Designing a Minibinder Against Adenylate Kinase

The target is adenylate kinase from Burkholderiaceae: MAATELPFRCSVGRSVIDSHTMNMNVGSHVFLLGPHGCGKSTIGRHLAAQGYVHLSIGLIGRLARRGARPADLPVRVLQVMARHVPGEALDPRAATEILDYARSLDRVVIDGFPAHVEHLALLNDIERWKFVYVLTPRQIREQRLRARAETTKRGWSPGLKSVRDSLLPSLCWHLRSNGQLLRHLNG

The starting design is a 67-residue minibinder: SSEIIKEVRGLPPEHSPLLVKMLSMIDRIPKESIEFILDYVKYELDPKYPLYKKLIEFVKEKIREVS

Structure prediction before any mutation:
């Protein structure tokens, strides 16, 4: 494909660029919030191309459980994440280790944490962080999850929600009510 | 207002408790919080629910009232 790799409307259009890159200042320490299938990992990778360290809770958990030791993750993070149950909210000890590491980085984006209001108690420096709610239409999220299940042979069905995803709207409501939640329209 | 809350109680358990909570507060919260309710309806509810369009219009009207 020539200079654009996408449909006709996306070659140089601002709407395509805005869909794949945030068009707001998200600061140096960012949480991406949204249910599975919303596109958090894709946005995290785009930020990583801009110099952010992308800490994907799901990926870190997978690496830790299979015994991988990537050089850019502290051993203590991998040790606590080896016990993380996929789809569940991160336990406070693992969250503390992730946060301690993230605070040492110049620019970091975390996806998969926080997942509920009680996680905010671990953020005694909450003003350092920007919280970005990634808004993706339900139908698109379900399409992505269905396709992922076929490719990875993971089980998925419409309406099935992880424990983490079920708690997320209340967290986002809390953050928005306190003026702390930014919105990113992804879709 | 109380009529739409009654209708929302009929939605699946993944939606009804939070929507009841948010709608019960809708006249006492800032515009930004009302906009979250609109986002929730638009992005979390199945558009095929009979209540979908009614909720969107109700929340949009509340936004207009405070704008």
């Amino acid at each position: 494909m020539a200079a654009t790799e996408l449909p006709f409307r996306c070659s140089v259009g601002r709407s395509v660029i805005d869909s794949h890159t945030m068009n707001m200042n998200v600061g140096s320490h960012v949480f991406l919030l949204g249910p599975h299938g919303c596109g958090k990992s894709t946005i995290g990778r785009h930020l990583a191309a801009q110099g952010y360290v992308h800490l994907s809770i799901g990926l870190i958990g997978r690496l830790a459980r299979r015994g991988a030791r990537p050089a850019d993750l502290p051993v203590r993070v991998l040790q606590v994440m080896a016990r993380h149950v996929p789809g569940e909210a991160l336990d406070p000890r693992a969250a503390t280790e992730i946060l301690d590491y993230a605070r040492s980085l110049d620019r970091v984006v975390i996806d998969g944490f926080p997942a509920h209001v009680e996680h905010l108690a671990l953020l005694n420096d909450i003003e350092r962080w920007k919280f970005v709610y990634v808004l993706t239409p339900r139908q698109i999220r379900e399409q992505r999850l269905r396709a992922r299940a076929e490719t990875t042979k993971r089980g998925w069905s419409p309406g099935l929600k992880s424990v983490r995803d079920s708690l997320l709207p209340s967290l986002c409501w809390h953050l928005r009510s306190n003026g702390q939640l930014l919105r990113h329209l992804n879709g | 207002s109380s009529e739409i809350i009654k209708e929302v109680r009929g939605l699946p358990p993944e939606h009804s408790p939070l929507l009841v909570k948010m709608l019960s507060m809708i006249d006492r919260i800032p515009k930004e919080s009302i906009e979250f309710i609109l986002d929730y309806v638009k992005y979390e509810l199945d558009p095929k629910y009979p209540l979908y369009k009614k909720l969107i219009e109700f929340v949009k009207e509340k936004i207009r009232e405070v704008s």

The target site combines a largely nonpolar surface, including Tyr133, Leu135, Pro169, Trp173 and Leu185, with the positive charges of Arg138, Arg141, Arg176 and Arg183. The binder lays its third helix across this surface, with support from its second helix and nearby loops. All structures and outcomes here are computed predictions, not assay results.

Each trial makes a mutation in the incumbent, the best design so far. Mutations always refer to the binder, and residues numbered above 67 always belong to the target.

Problem 1. What does E44F do, replacing a glutamate in the third helix with phenylalanine?

Solution. The variant scores level with the incumbent and is not kept. Glu44 forms a salt bridge with the target's Arg141 and a backbone hydrogen bond to Arg138, whereas Phe44 rests against the target's Pro35, Tyr133 and Arg141. Elsewhere, the binder's Met25 reaches Trp173, while its Glu32 and Glu35 lose contacts with Arg176. New packing may roughly repay the lost polar interactions.

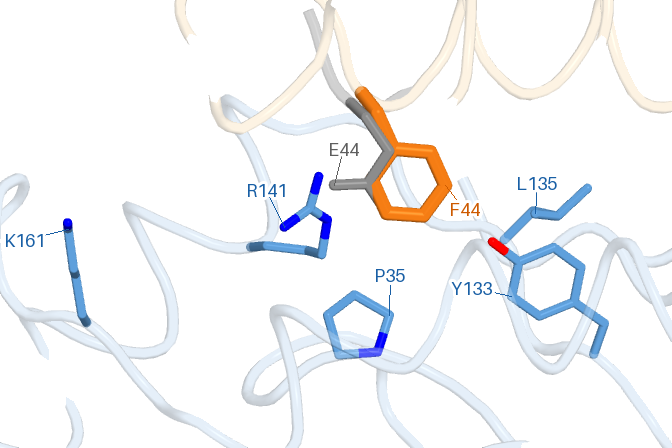
E44F is shown with the old side chain in gray, the new one in orange, and target residues Pro35, Tyr133, Leu135, Arg141 and Lys161 in blue. Here and below, any dashes link polar atoms that lie close in one sampled model; the text follows the consensus of the predictions, so the two can differ.

Problem 2. How does H15Y fare, changing a loop histidine to tyrosine?

Solution. This design is expected to be a stronger binder and becomes the incumbent. His15 only grazes the target's Arg138, but Tyr15 hydrogen-bonds to it, plausibly because the longer side chain brings an acceptor within reach. The binder's Asp46 also settles against Arg138, its Met25 meets Trp173, and its Glu14 moves its salt bridge from Arg138 to Lys161.

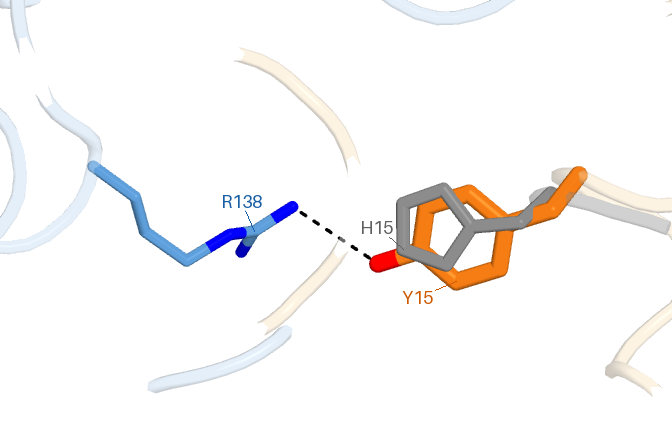
H15Y is shown beside the target's Arg138.

Problem 3. M25Q puts glutamine in place of methionine in the second helix. What follows?

Solution. The mutation is predicted to stabilize the complex and is carried forward. Met25 lies against the target's Trp173, which Gln25 hardly reaches, and the binder's Glu32 loses its packing and backbone hydrogen bond with Arg176. These losses do not explain the gain, though a polar amide may suit a partly exposed position.

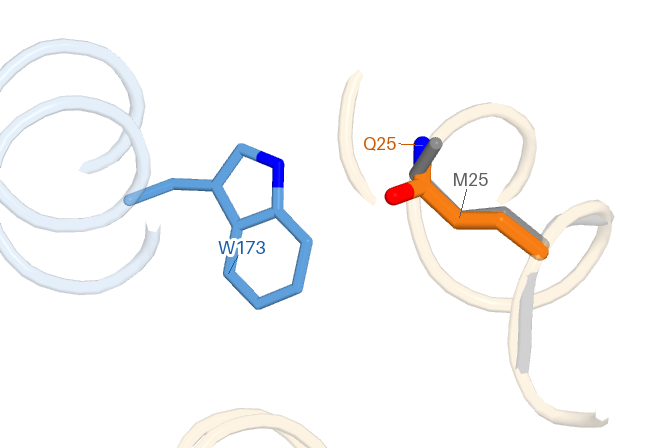
M25Q appears with the target's Trp173.

Problem 4. What happens when F36Y adds a hydroxyl to a ring in the third helix?

Solution. The design scores far below the incumbent, so Phe36 stays. Phenylalanine nestles among the target's Tyr133, Cys172, Trp173, Arg176 and Leu181. Tyrosine keeps most of these neighbors but loses Tyr133, and the binder's Tyr43 parts from Leu185. The pocket probably cannot house a polar hydroxyl without shifting the ring.

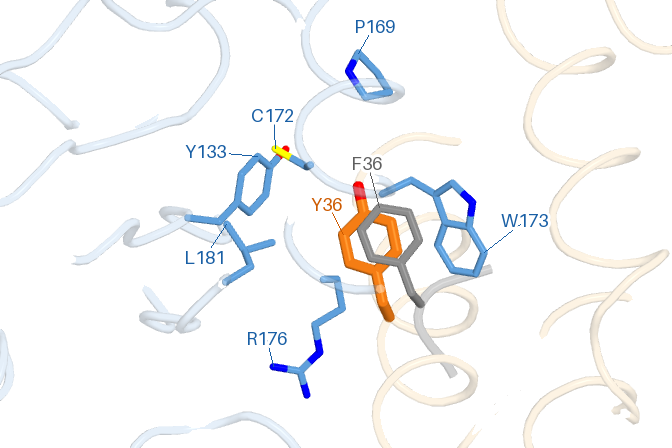
F36Y is drawn with target residues Tyr133, Pro169, Cys172, Trp173, Arg176 and Leu181.

Problem 5. K60E reverses a charge in the fourth helix. How does the design respond?

Solution. Predicted binding is essentially unchanged, and Lys60 remains. Neither lysine nor glutamate makes lasting contact with the target here, which likely explains the indifference to charge.

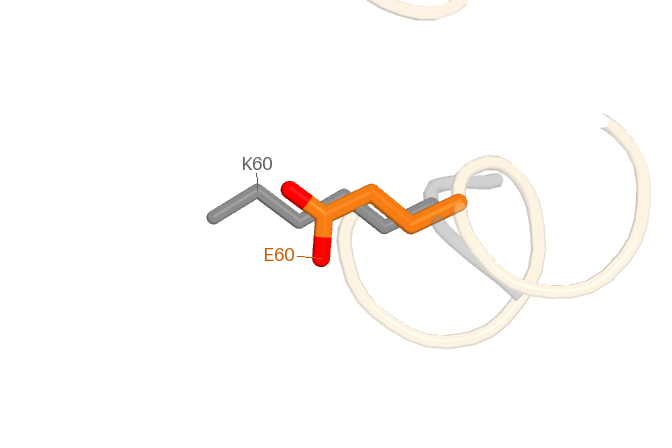
K60E is shown with no target residue near enough to draw.

Problem 6. What is the effect of P30D, which swaps proline for aspartate in the loop before the third helix?

Solution. The variant scores above the incumbent and replaces it. Pro30 has no steady partner, whereas Asp30 forms a salt bridge with the target's Arg176. The binder's Glu32 also gains a hydrogen bond to the target's Ser15, and the binder's Asp39 shifts from Leu135 to Leu185. The new charge pair is a likely contributor, although removing proline may also let the loop adjust.

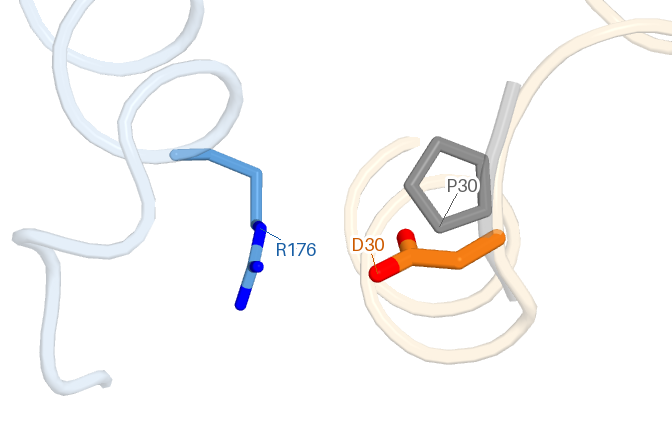
P30D appears beside the target's Arg176.

Problem 7. F36I exchanges a third-helix ring for a branched aliphatic side chain. What is the result?

Solution. A much weaker binder is expected, and the mutation is dropped. Ile36 keeps the target's Trp173 and Arg176 and adds Arg183, but gives up Tyr133, Cys172 and Leu181. The binder also loses the salt bridge from Asp30 to Arg176 and the one from Glu14 to Arg138, which has re-formed in the incumbent. Together with F36Y, this suggests that the pocket needs phenylalanine's flat shape as well as its nonpolar character.

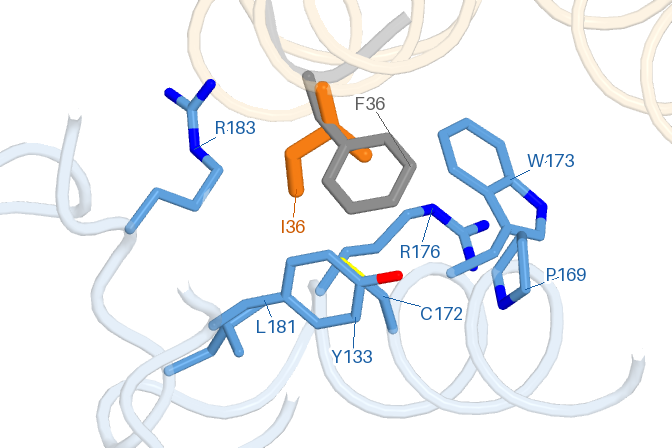
F36I is shown among target residues Tyr133, Pro169, Cys172, Trp173, Arg176, Leu181 and Arg183.

Problem 8. How does Y43W, a larger aromatic late in the third helix, compare with the incumbent?

Solution. It is predicted to destabilize the complex severely, so Tyr43 stays. Both residues lie against the target's Leu135, Thr136, Pro137 and Leu185 and make a backbone hydrogen bond to Arg141, so their own contacts do not explain the drop. Elsewhere, the binder's Glu35 gains a salt bridge with Arg183, but its Glu32 and Glu44 lose hydrogen bonds to the target's Ser15 and Tyr133, and its Asp46 leaves Arg138. The bulkier ring may nudge the whole helix.

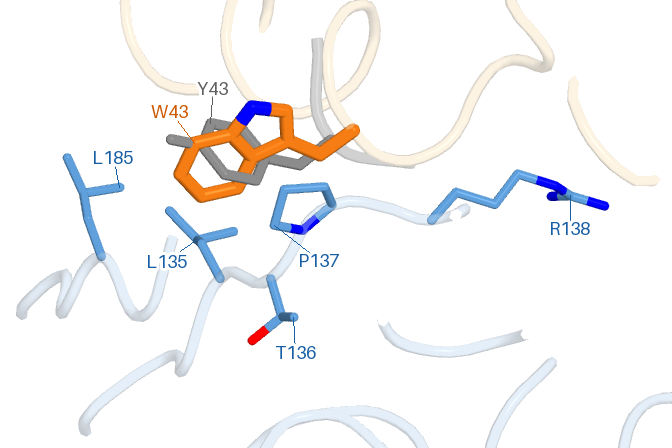
Y43W is drawn with target residues Leu135, Thr136, Pro137, Arg138 and Leu185.

Problem 9. What does L18F do, replacing a second-helix leucine with phenylalanine?

Solution. This variant scores below the incumbent and is set aside. Either side chain touches the target's Pro169, Ser170 and Trp173. With Phe18, however, the binder's Asp30 loses its salt bridge to Arg176, while its Ser33 comes to rest against that arginine. The extra bulk finds no new partner and may disturb the neighboring fit.

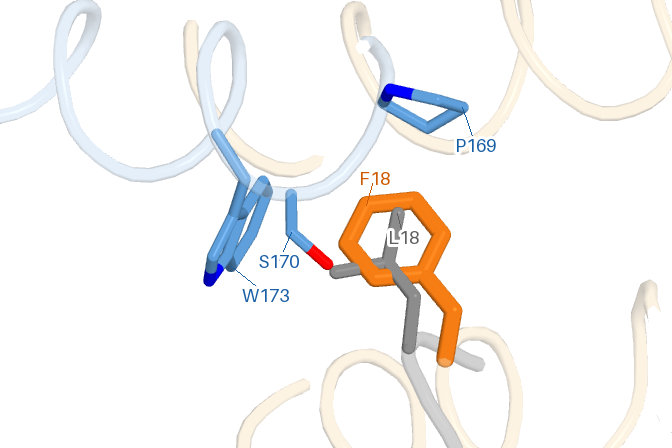
L18F appears with target residues Pro169, Ser170 and Trp173.

Problem 10. K21N trades a second-helix lysine for asparagine. Does the prediction move?

Solution. The two designs score about alike, and Lys21 is retained. Both side chains merely brush the target's Trp173. The hydrogen bond from the binder's Glu32 to the target's Ser15 disappears, suggesting that it contributes little alone.

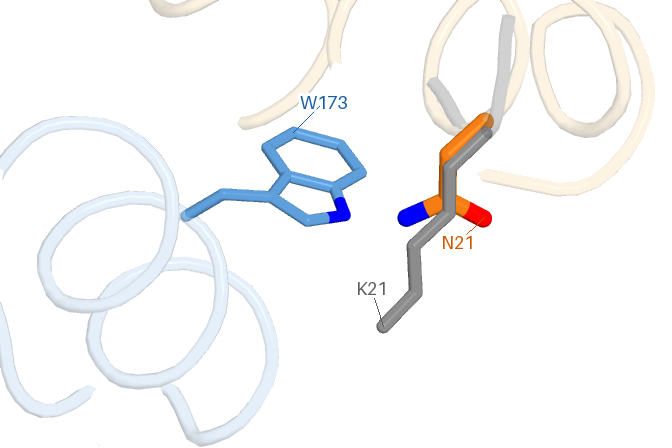
K21N is shown beside the target's Trp173.

Problem 11. What comes of E35D, which shortens an acidic side chain in the third helix?

Solution. Binding is expected to stay much the same, so the incumbent stands. Glutamate and aspartate each make only glancing contact with the target's Arg183, so there seems to be little for the shorter side chain to lose.

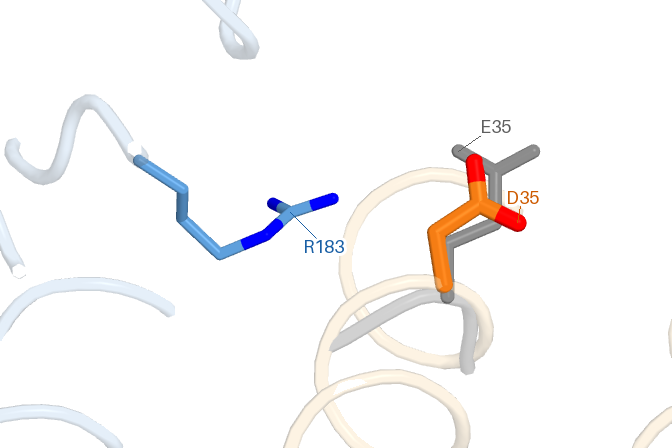
E35D is drawn with the target's Arg183.

Problem 12. Y40L replaces a third-helix tyrosine with leucine. How does it fare?

Solution. The mutation is predicted to destabilize the complex and is not adopted. Tyr40 leans on the target's Pro169, while Leu40 meets Tyr133 instead. The binder's Phe36 and Asp39 gain packing with Arg183, but its Glu14 and Asp30 lose their salt bridges to Arg138 and Arg176. Aromatic faces often pair well with proline rings, and leucine may be unable to supply that support.

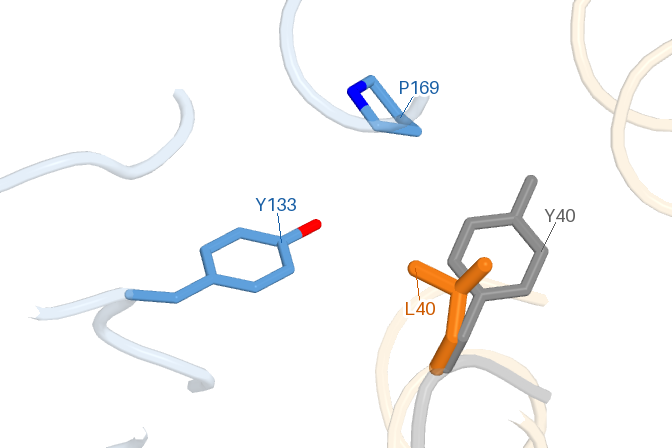
Y40L appears with target residues Tyr133 and Pro169.

Problem 13. What happens when D39E lengthens an acidic side chain in the third helix?

Solution. Predicted stability holds about steady, and Asp39 stays. Glu39 preserves the salt bridge with the target's Arg183 and the contact with Leu185, and adds Leu135. The binder's Glu35 also pairs with Arg183, and its Glu32 hydrogen-bonds to the backbone of the target's Ser15. Additional contacts need not make a better design.

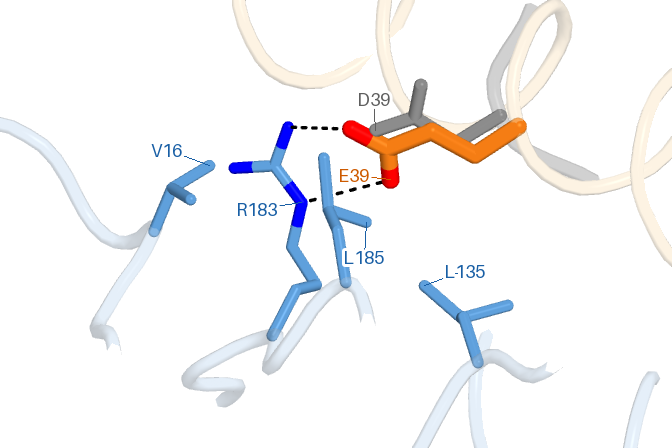
D39E is shown with target residues Val16, Leu135, Arg183 and Leu185.

Problem 14. K31Y puts tyrosine in place of lysine at the start of the third helix. What changes?

Solution. The variant scores on a par with the incumbent and is not carried forward. Neither residue engages the target consistently. The binder's Ile29 slips off Trp173 at no evident net cost.

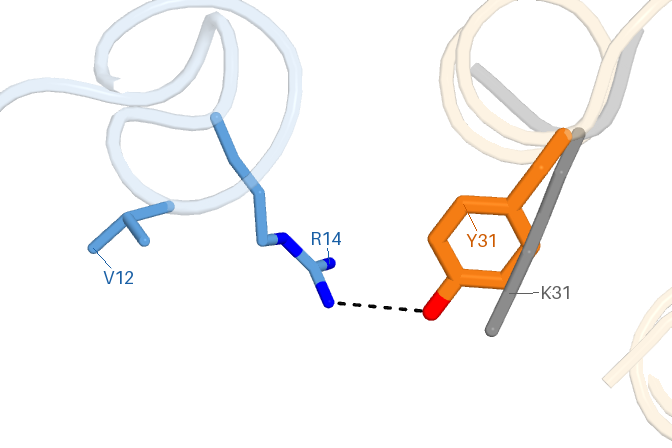
K31Y is drawn with target residues Val12 and Arg14.

Problem 15. How does E14H compare, with histidine replacing a loop glutamate?

Solution. It is expected to bind about equally well, and Glu14 remains. The salt bridge with the target's Arg138 gives way to packing between the binder's His14 and Lys161. Either the bridge is worth little or the new contact makes up for it.

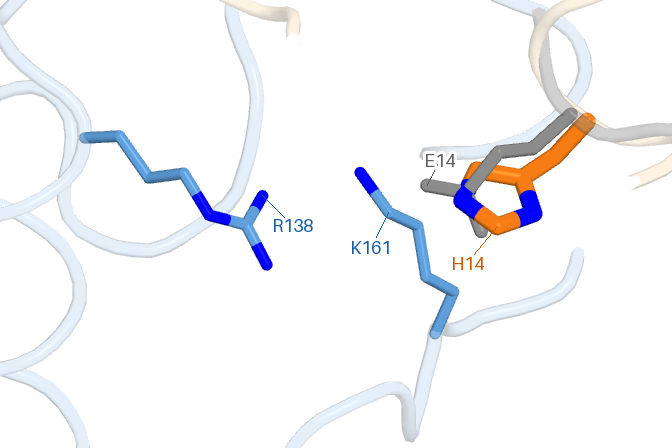
E14H appears with target residues Arg138 and Lys161.

Problem 16. What does Y43H do, placing a smaller, more polar ring in the third helix?

Solution. The design is expected to be a far weaker binder, so Tyr43 is kept. His43 still touches the target's Leu135, Thr136 and Pro137, but loses Leu185 and trades the backbone hydrogen bond to Arg141 for one with the backbone of Arg138. The binder's Asp30, Glu32 and Asp39 also lose their respective contacts with the target's Arg176, Ser15 and Leu185. Since larger and smaller rings both fare badly, tyrosine appears to match this surface closely.

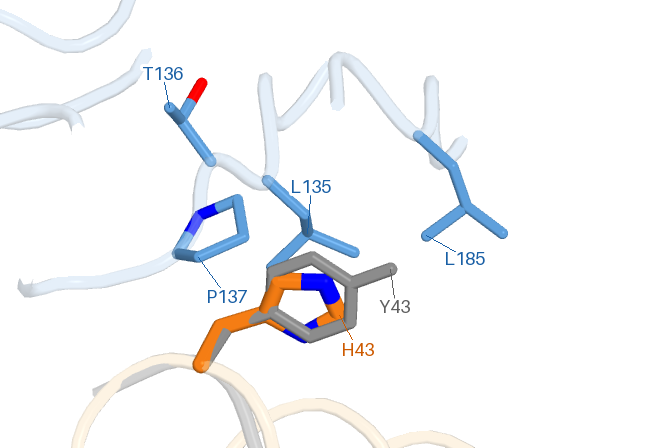
Y43H is shown with target residues Leu135, Thr136, Pro137 and Leu185.

The best design overall carries H15Y+M25Q+P30D, scores far above the start and has a confidently predicted interface: SSEIIKEVRGLPPEYSPLLVKMLSQIDRIDKESIEFILDYVKYELDPKYPLYKKLIEFVKEKIREVS

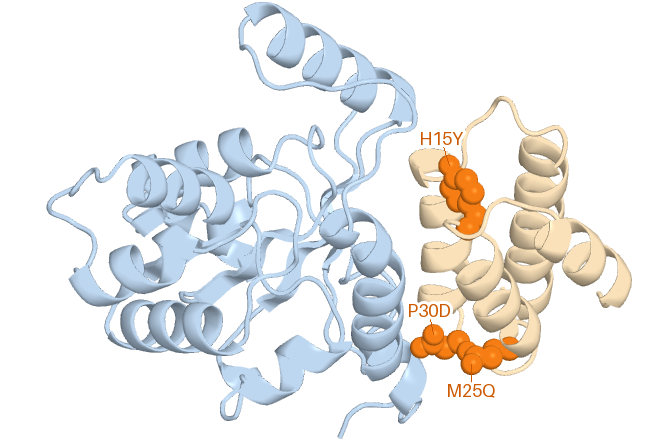
The final complex is shown with the target in pale blue, the binder in pale orange and the side chains of H15Y+M25Q+P30D as orange spheres.

The predictions favor a binder anchored by aromatic residues along its third helix: Phe36 in the pocket beside the target's Trp173, Tyr40 against Pro169, and Tyr43 across Leu135, Pro137 and Leu185. On the binder's second helix, they prefer leucine to phenylalanine at position 18 and glutamine to methionine at position 25.

Around this core, they favor polar partners for the target's arginines, with the binder's Tyr15 hydrogen-bonding to Arg138 and its Asp30 pairing with Arg176. Either acid serves at position 39, opposite Arg183, and the substitutions tried at binder positions 14, 21, 31, 35, 44 and 60 make little difference. The changes to avoid are added bulk at position 18, loss of the ring at 40 and, above all, altered ring size, shape or polarity at 36 and 43.